# Designing a minibinder for a PA2169 family protein

The target is a PA2169 family four-helix-bundle protein from Sphingomonadaceae.

Target sequence: MNDKHDISVLNGLITTTLDSMKGFEDAAEDAKSTRFAALFADFARDRGQVVSSMQAEVRALGGKPQDSASFLGAAHRSFMDLKQAFTGKNDKAIIEEVERGEDHIKAKFEIALKDTDLAPATRSIIRDAFTSVKAGHDQRALSSTAWSEKAHFRRGG

Starting binder: DEELRILARAAEKFGNILKRHAPEYADEINRLIDEAREGLRSGDKKKIEEAMDRLSDVYYESR

Here is the predicted structure of the unmutated complex.
């Protein structure tokens, strides 16, 4: 009974994390800044590692792990790519869309961590995954990059 | 023009997919599809884009 609940929660997060991974892959391909493209590619790789750790726990619980991004997520990405193609792609718009998706995945993890029905081992794996997800696109990390560019500009000027 | 037709069709296509996955939002999604169609008929690209943005909001709210 509890294993089925834990498997369901983990597979929901795996799907969301796979959608996040695909979002970063698309952003890496579309970004004009080589710095942002590299950053987005790194985040996509980190999302893959998070997926793998949760899939291992689903297997340990005797479940079948989710292994693909959602059809709905893929449809949404195609929909937004088409919109951007006719309204202009730029790194600001790419970053804003990434932030919307990352706000969503962060919220999904926060809800899961408040679930009192999760086994301690499942909660621990979700907490570790959340730390990685949060760190990878933390406003602090992005703010530090923007602050460094701002500080460099003031020093050069 | 052709650009506006492409955008309005994208809104309709994604909206229909989204309704299958989030039927509790069907009335709002239908409203947004209609707004995109009206934007096409009036040549109002901004109206279509706003409908598309709102459809994206529904996508995130329903997930």
């Amino acid at each position: 009974m509890n294993d089925k609940h834990d498997i369901s929660v983990l597979n929901g997060l795996i799907t969301t994390t796979l959608d996040s991974m695909k979002g970063f892959e698309d952003a890496a391909e579309d970004a004009k800044s080589t710095r942002f493209a590299a950053l987005f590619a790194d985040f996509a790789r980190d999302r893959g590692q998070v997926v793998s750790s949760m899939q291992a726990e689903v297997r340990a619980l005797g479940g079948k792990p989710q292994d693909s991004a959602s059809f709905l997520g893929a449809a949404h990405r195609s929909f937004m790519d088409l919109k951007q193609a006719f309204t202009g792609k730029n790194d600001k718009a790419i970053i804003e869309e990434v932030e919307r998706g990352e706000d969503h995945i962060k919220a999904k993890f926060e809800i899961a961590l408040k679930d009192t029905d999760l086994a301690p081992a499942t909660r621990s794996i979700i907490r570790d995954a959340f730390t990685s997800v949060k760190a990878g696109h933390d406003q602090r990390a992005l703010s530090s990059t923007a602050w460094s560019e701002k500080a460099h500009f003031r020093r050069g000027g | 023009d052709e650009e506006l037709r492409i955008l309005a069709r994208a809104a309709e296509k994604f909206g229909n997919i989204l309704k299958r996955h989030a039927p509790e939002y069907a009335d709002e999604i239908n409203r947004l599809i209609d707004e995109a169609r009206e934007g096409l008929r009036s040549g109002d690209k901004k109206k279509i884009e706003e409908a598309m943005d709102r459809l994206s909001d529904v996508y995130y709210e329903s997930r």

Every structure here, and every rise, fall or tie in binding, is computed rather than measured.

## The binder's third helix and tail

After Met52Phe and Ser56Leu, how well does the binder bind? Probably far less well, so the start remains the working design. Phe52 touches the target's Phe79 and Lys83, just as methionine does. Leu56 reaches the target's Phe79 and Met80 but gives up serine's hydrogen bonds to His76 and Arg100, which may leave those polar groups poorly satisfied.

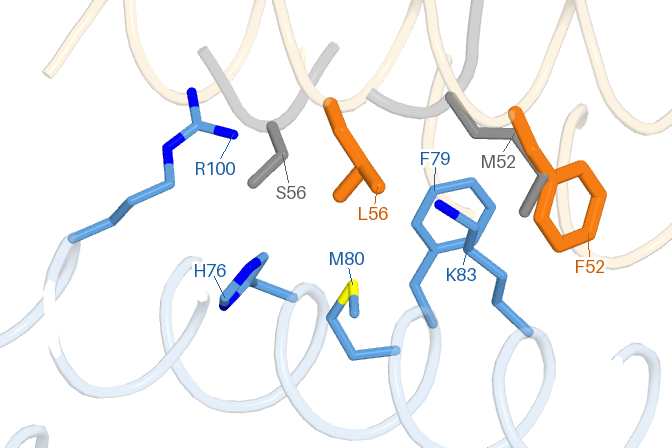
Ser56Leu and Met52Phe near the target's His76, Phe79, Lys83 and Arg100, with old side chains gray, new ones orange and target residues blue. Here and below, any dashes link polar atoms that lie close in one sampled model; only those that persist from model to model count as bonds in the text.

Should a variant with Ala11Lys, Asp53Glu and Tyr59Leu be considered a downgrade? Yes, a large predicted one, with no reliable placement on the target. In the working design, Ala11 grazes the target's Phe79, Asp53 forms a salt bridge with Lys83, and Tyr59 rests on Leu72, Gly73 and His76. Lysine may crowd the first site, or leucine may cover the last too sparsely.

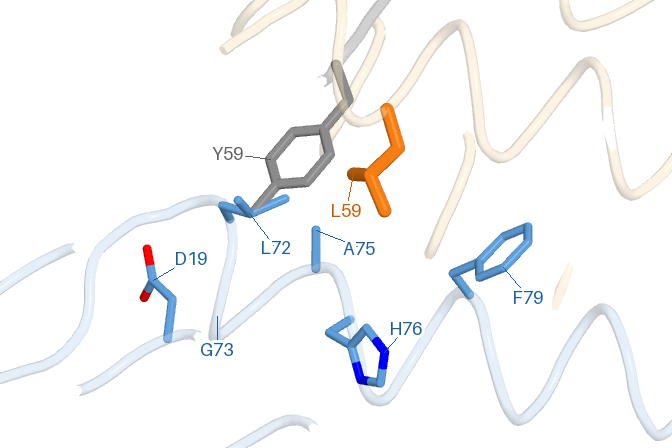
Tyr59Leu beside the target's Leu72, Gly73 and His76.

Were the binder to carry Lys45Tyr, Tyr60Gln and Arg63Thr, how would it fare? Likely worse. Tyr60 spans the target's His76, Arg100, Gly101 and His104 and hydrogen-bonds to Glu97, whereas glutamine retains only His104. Thr63 forfeits arginine's links to the target's Asp19, Ser70 and His104, and Tyr45 loses a hydrogen bond to the Phe86 backbone. Any of these losses could contribute.

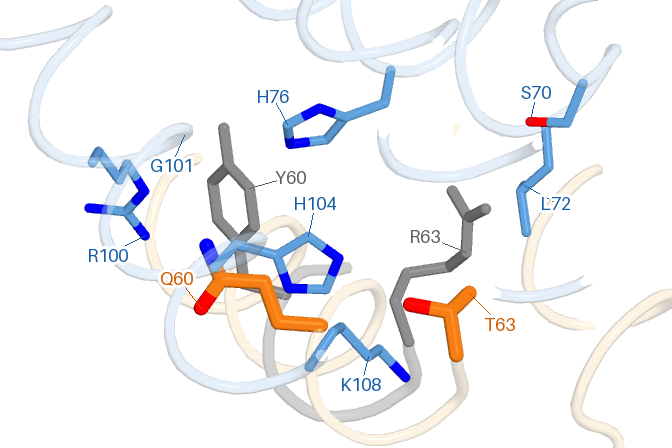
Arg63Thr and Tyr60Gln with the target's Ser70, His76, Arg100, His104 and Lys108.

Do Ala11Ser and Tyr60Trp bring a gain in affinity? Yes, predicted affinity improves, and both enter the working design. Ser11 still only brushes the target's Phe79. Trp60 keeps all of tyrosine's partners, including the hydrogen bond to the target's Glu97, while binder Ser56 switches from Arg100 to Glu97. The broader indole ring plausibly covers this patch better, though neither mutation is tested alone.

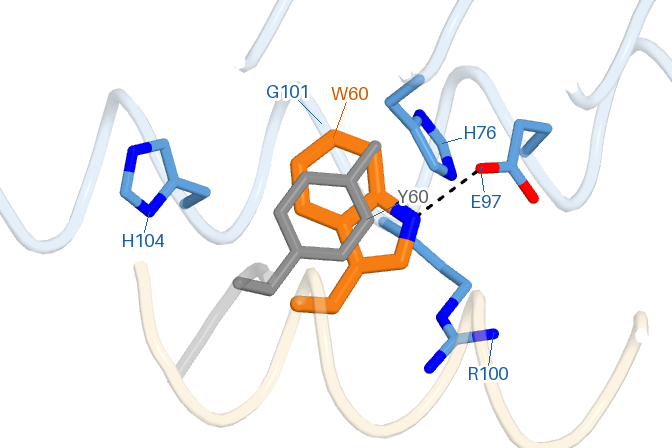
Tyr60Trp among the target's His76, Glu97, Arg100, Gly101 and His104.

## The target's strip from Leu72 to Phe86

Do Glu3Tyr, Phe14Met and Tyr59Lys make the binder less effective? Yes, far less by prediction, and no dependable pose emerges. Glu3 ordinarily touches the target's Phe86, Phe14 lies against Ala75, His76 and Phe79, and Tyr59 covers Leu72, Gly73 and His76. Trading two neighboring rings for flexible chains, one of them charged, probably weakens the center of the interface.

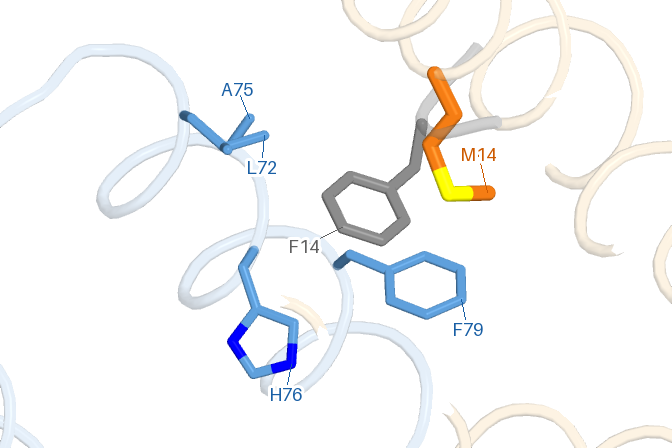
Phe14Met, laid onto the earlier pose, by the target's Leu72, Ala75, His76 and Phe79.

Would a variant with Leu7Ala, Lys19Ala and Arg63Leu be a stronger or weaker candidate? Stronger, the model suggests, and this round's mutations are all kept. Ala7 still touches the target's Phe86, now joined by binder Leu4 and Lys45, while binder Ala10 meets Leu82. A smaller residue at 7 may let the helix settle closer. Binder position 19 makes no lasting contact either way. Leu63 stays on the target's His104 without arginine's salt bridge to Asp19, so that bridge appears dispensable.

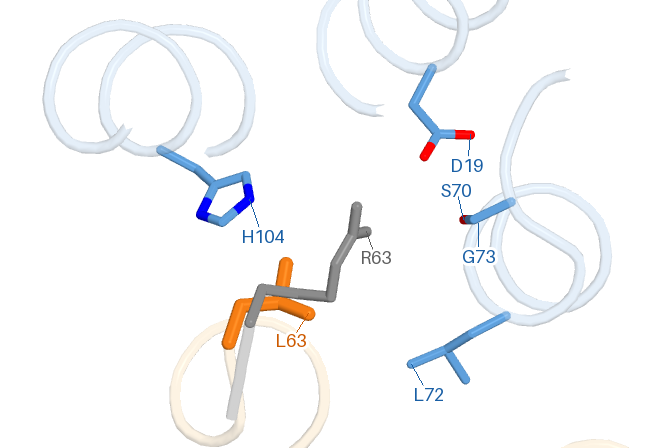
Arg63Leu near the target's Asp19, Ser70 and His104.

How well does the binder bind after Ala10Asn and Tyr59Leu? Probably much less well. Asn10 adds a hydrogen bond to the backbone of the target's Asp81, and Leu59 adds Phe79 to tyrosine's partners, Leu72 and His76. Yet the binder shifts, taking its Glu3 and Leu4 off the target's Phe86 and its Phe14 off Ala75. The new contacts seem not to repay that displacement.

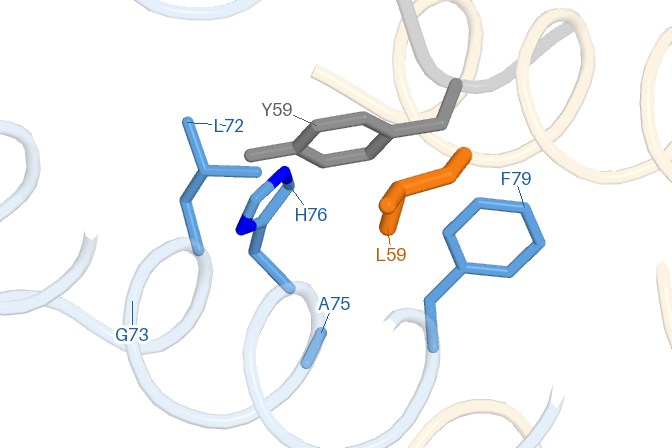
Tyr59Leu against the target's Leu72, His76 and Phe79.

Is the combination of Glu3Pro, Leu4Ala, His21Glu and Ser56Asp a downgrade? No, it is a predicted upgrade and becomes the working design. Pro3 keeps contact with the target's Phe86, Ala4 mostly withdraws from it, and Glu21 rests on Leu72 as histidine does. Where Ser56 hydrogen-bonds to the target's Glu97, aspartate bonds to His76, touches Met80 and forms a salt bridge with Arg100. That pairing may outweigh repulsion from nearby Glu97, although the gain belongs to the whole set.

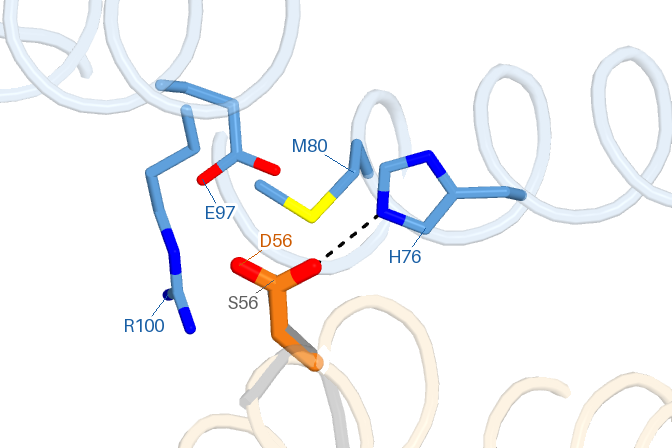
Ser56Asp among the target's His76, Met80, Glu97 and Arg100.

How would the binder fare with Lys13Thr and Glu49Val? Likely on par with the working design, which stays unchanged. Binder position 13 has no consistent partner in either form. Val49 lies against the target's Phe86 and Thr87 just as glutamate does, suggesting that this edge needs some carbon surface more than a charge.

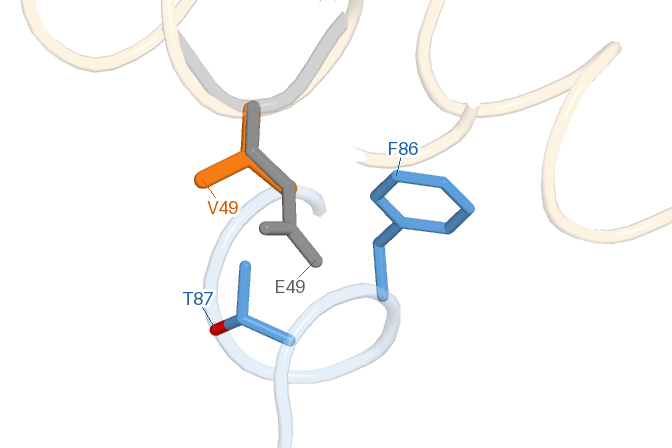
Glu49Val beside the target's Phe86 and Thr87.

Do Phe14Met, Ile17Asn and Tyr59Glu raise affinity? No, predicted affinity drops sharply, leaving the binder's position unresolved. The rings at 14 and 59 that flank the target's His76 are removed, along with the isoleucine that covers Phe71 and Ala75. Asparagine and glutamate are probably costly to strip of water against this largely nonpolar surface.

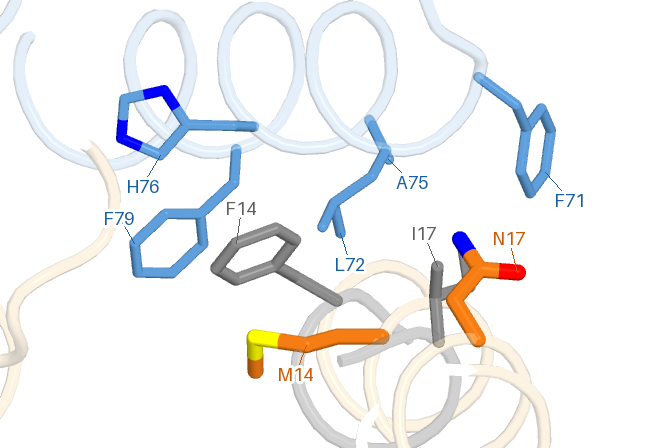
Phe14Met and Ile17Asn, laid onto the earlier pose, facing the target's Phe71, Ala75, His76 and Phe79.

Is the binder less effective with Met52Gln and Tyr59Ser? Yes, the prediction is far poorer. Gln52 keeps the target's Phe79 and gains a hydrogen bond to Glu97 but leaves Lys83, while Ser59 reaches Leu72 and no longer His76. The pose moves, and binder Pro3 and Ile6 lose the target's Phe86 and Leu82. A new hydrogen bond appears to be poor compensation for lost packing.

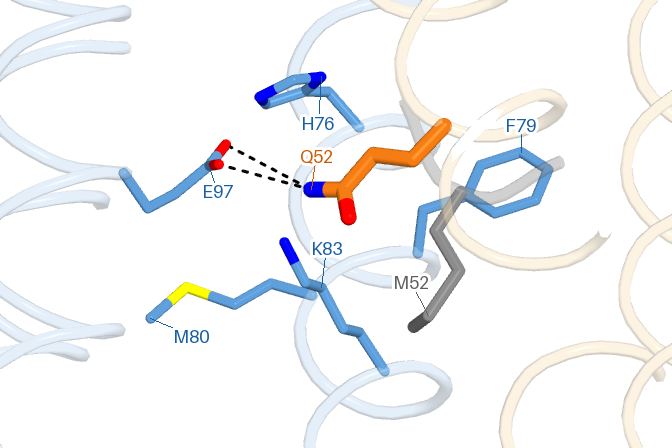
Met52Gln near the target's Phe79, Lys83 and Glu97, with the old binder laid onto the new pose.

## The target's Arg100 patch and the flanks of the strip

Would Leu18Ser, Glu21Asp and Asp57Ser make a stronger or weaker candidate? Much weaker, it seems, as the model finds no convincing complex. Binder Leu18 and Glu21 both lean on the target's Leu72, and shorter polar replacements would offer it less cover. Serine at 57 also cannot supply aspartate's salt bridge to the target's Arg100.

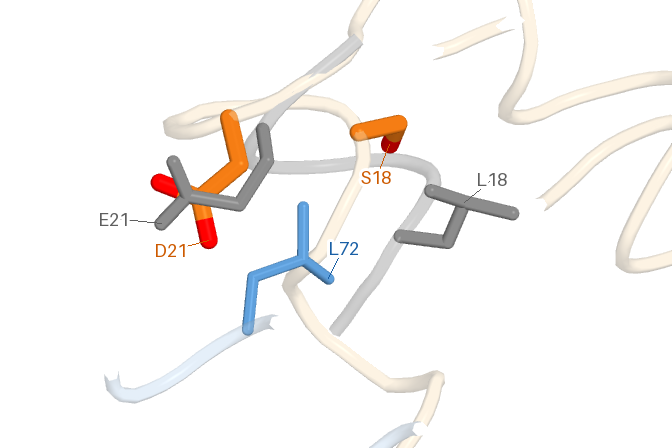
Glu21Asp and Leu18Ser, laid onto the earlier pose, around the target's Leu72.

After Glu49Met, Asp56Ser and Trp60Tyr, how well does it bind? Probably far less well. Met49 preserves the contacts with the target's Phe86 and Thr87. Ser56 holds on to the target's His76 but loses Met80 and the Arg100 salt bridge, and Tyr60 misses His104. Both are returns to starting residues, which supports the value of Asp56 and Trp60 without separating them or clearing Met49.

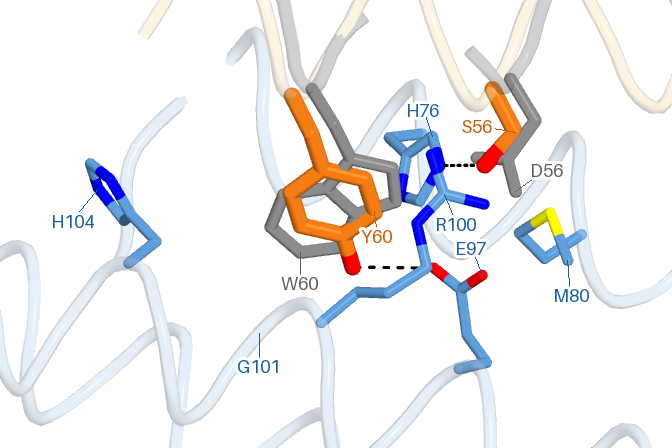
Trp60Tyr and Asp56Ser with the target's His76, Met80, Glu97, Arg100 and His104.

Should we count Ala10Met, Leu55Gln, Asp57Glu and Leu63Asn as a downgrade? Yes, a steep one by prediction. Met10 reaches beyond the target's Leu82 to Ser78 and Phe79, Gln55 adds a hydrogen bond to His76 while staying on Phe79, and Asn63 keeps His104 and bonds through its backbone to Lys108. But Glu57 loses the Arg100 salt bridge despite its unchanged charge, and the binder slides, pulling its Pro3 and Ala7 off the target's Phe86. As with Asn10, added bulk may be displacing the first helix.

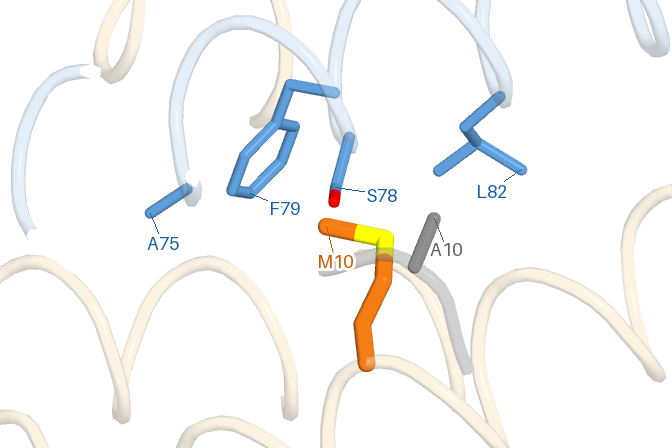
Ala10Met by the target's Ser78, Phe79 and Leu82, with the old binder laid onto the new pose.

Were it to carry Ala7Gly, Asp57Phe and Tyr59Glu, how would the binder fare? Likely far worse, with no trustworthy pose. Glycine removes the methyl group that meets the target's Phe86 and tends to loosen helices. Phenylalanine cannot form a salt bridge with the target's Arg100, and glutamate puts a charge where tyrosine covers Leu72 and His76.

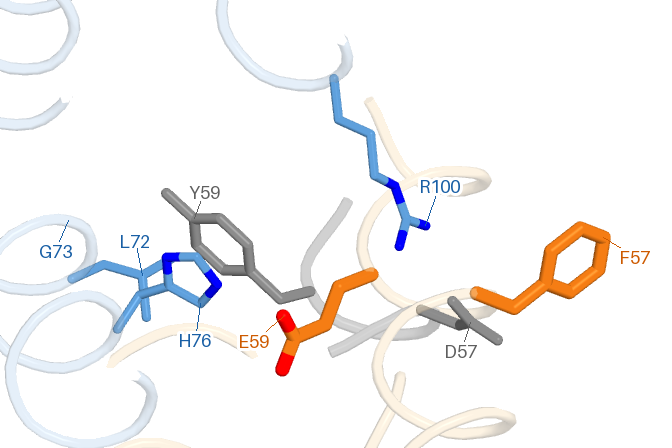
Tyr59Glu and Asp57Phe, laid onto the earlier pose, near the target's Leu72, His76 and Arg100.

Do Ala10Leu, Met52Glu, Trp60Asn and Leu63Ile improve affinity? No, it is predicted to fall greatly, and the binder's placement is uncertain. Leucine adds bulk beside the target's Leu82, and glutamate brings charge to methionine's place against Phe79 and Lys83. Asparagine is probably too small for tryptophan's patch, stretching from the target's His76 to His104. These changes obscure any effect of isoleucine at the His104 contact.

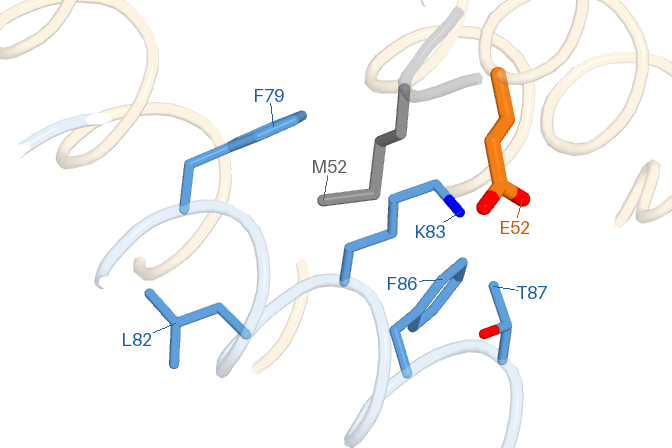
Met52Glu, laid onto the earlier pose, by the target's Phe79, Leu82 and Lys83.

## The whole interface

The best design comes from the eighth round and carries Glu3Pro, Leu4Ala, Leu7Ala, Ala11Ser, Lys19Ala, His21Glu, Ser56Asp, Tyr60Trp and Arg63Leu. It is predicted to bind far better than the start, with a confidently modelled interface.

Final binder: DEPARIAARASEKFGNILAREAPEYADEINRLIDEAREGLRSGDKKKIEEAMDRLDDVYWESL

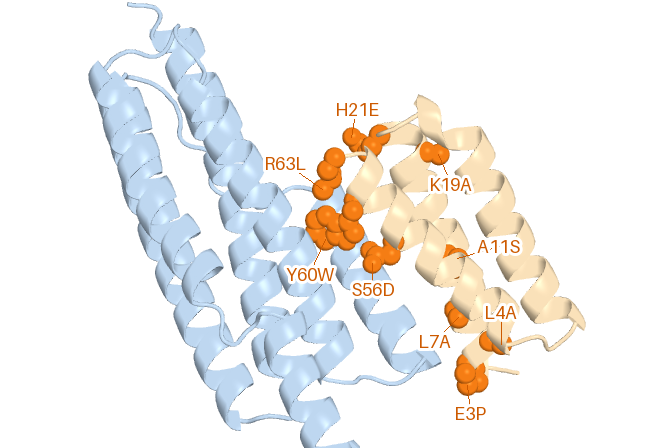
The final complex, with the target pale blue, the binder pale orange and side chains that differ from the start as orange spheres.

What does this target want? Mutations always come in groups, so individual preferences are inferences. The predictions favor aromatic rings at binder positions 14 and 59 around the target's His76, with nonpolar Ile17, Leu18, Met52 and Leu55 covering Phe71, Leu72 and Phe79. They favor compact residues at binder positions 3, 7 and 10, facing the target's Phe86 and Leu82.

On the polar side, they favor tryptophan at binder position 60, spanning the target's His76 to His104 and bonding to Glu97. Aspartates at 56 and 57 pair with the target's Arg100, and one at 53 pairs with Lys83. Binder positions 13 and 49 seem more forgiving.

They disfavor replacing Tyr59 or Phe14, enlarging Ala10, shrinking Trp60, altering Asp57, and placing polar side chains against the target's nonpolar strip, even for an extra hydrogen bond.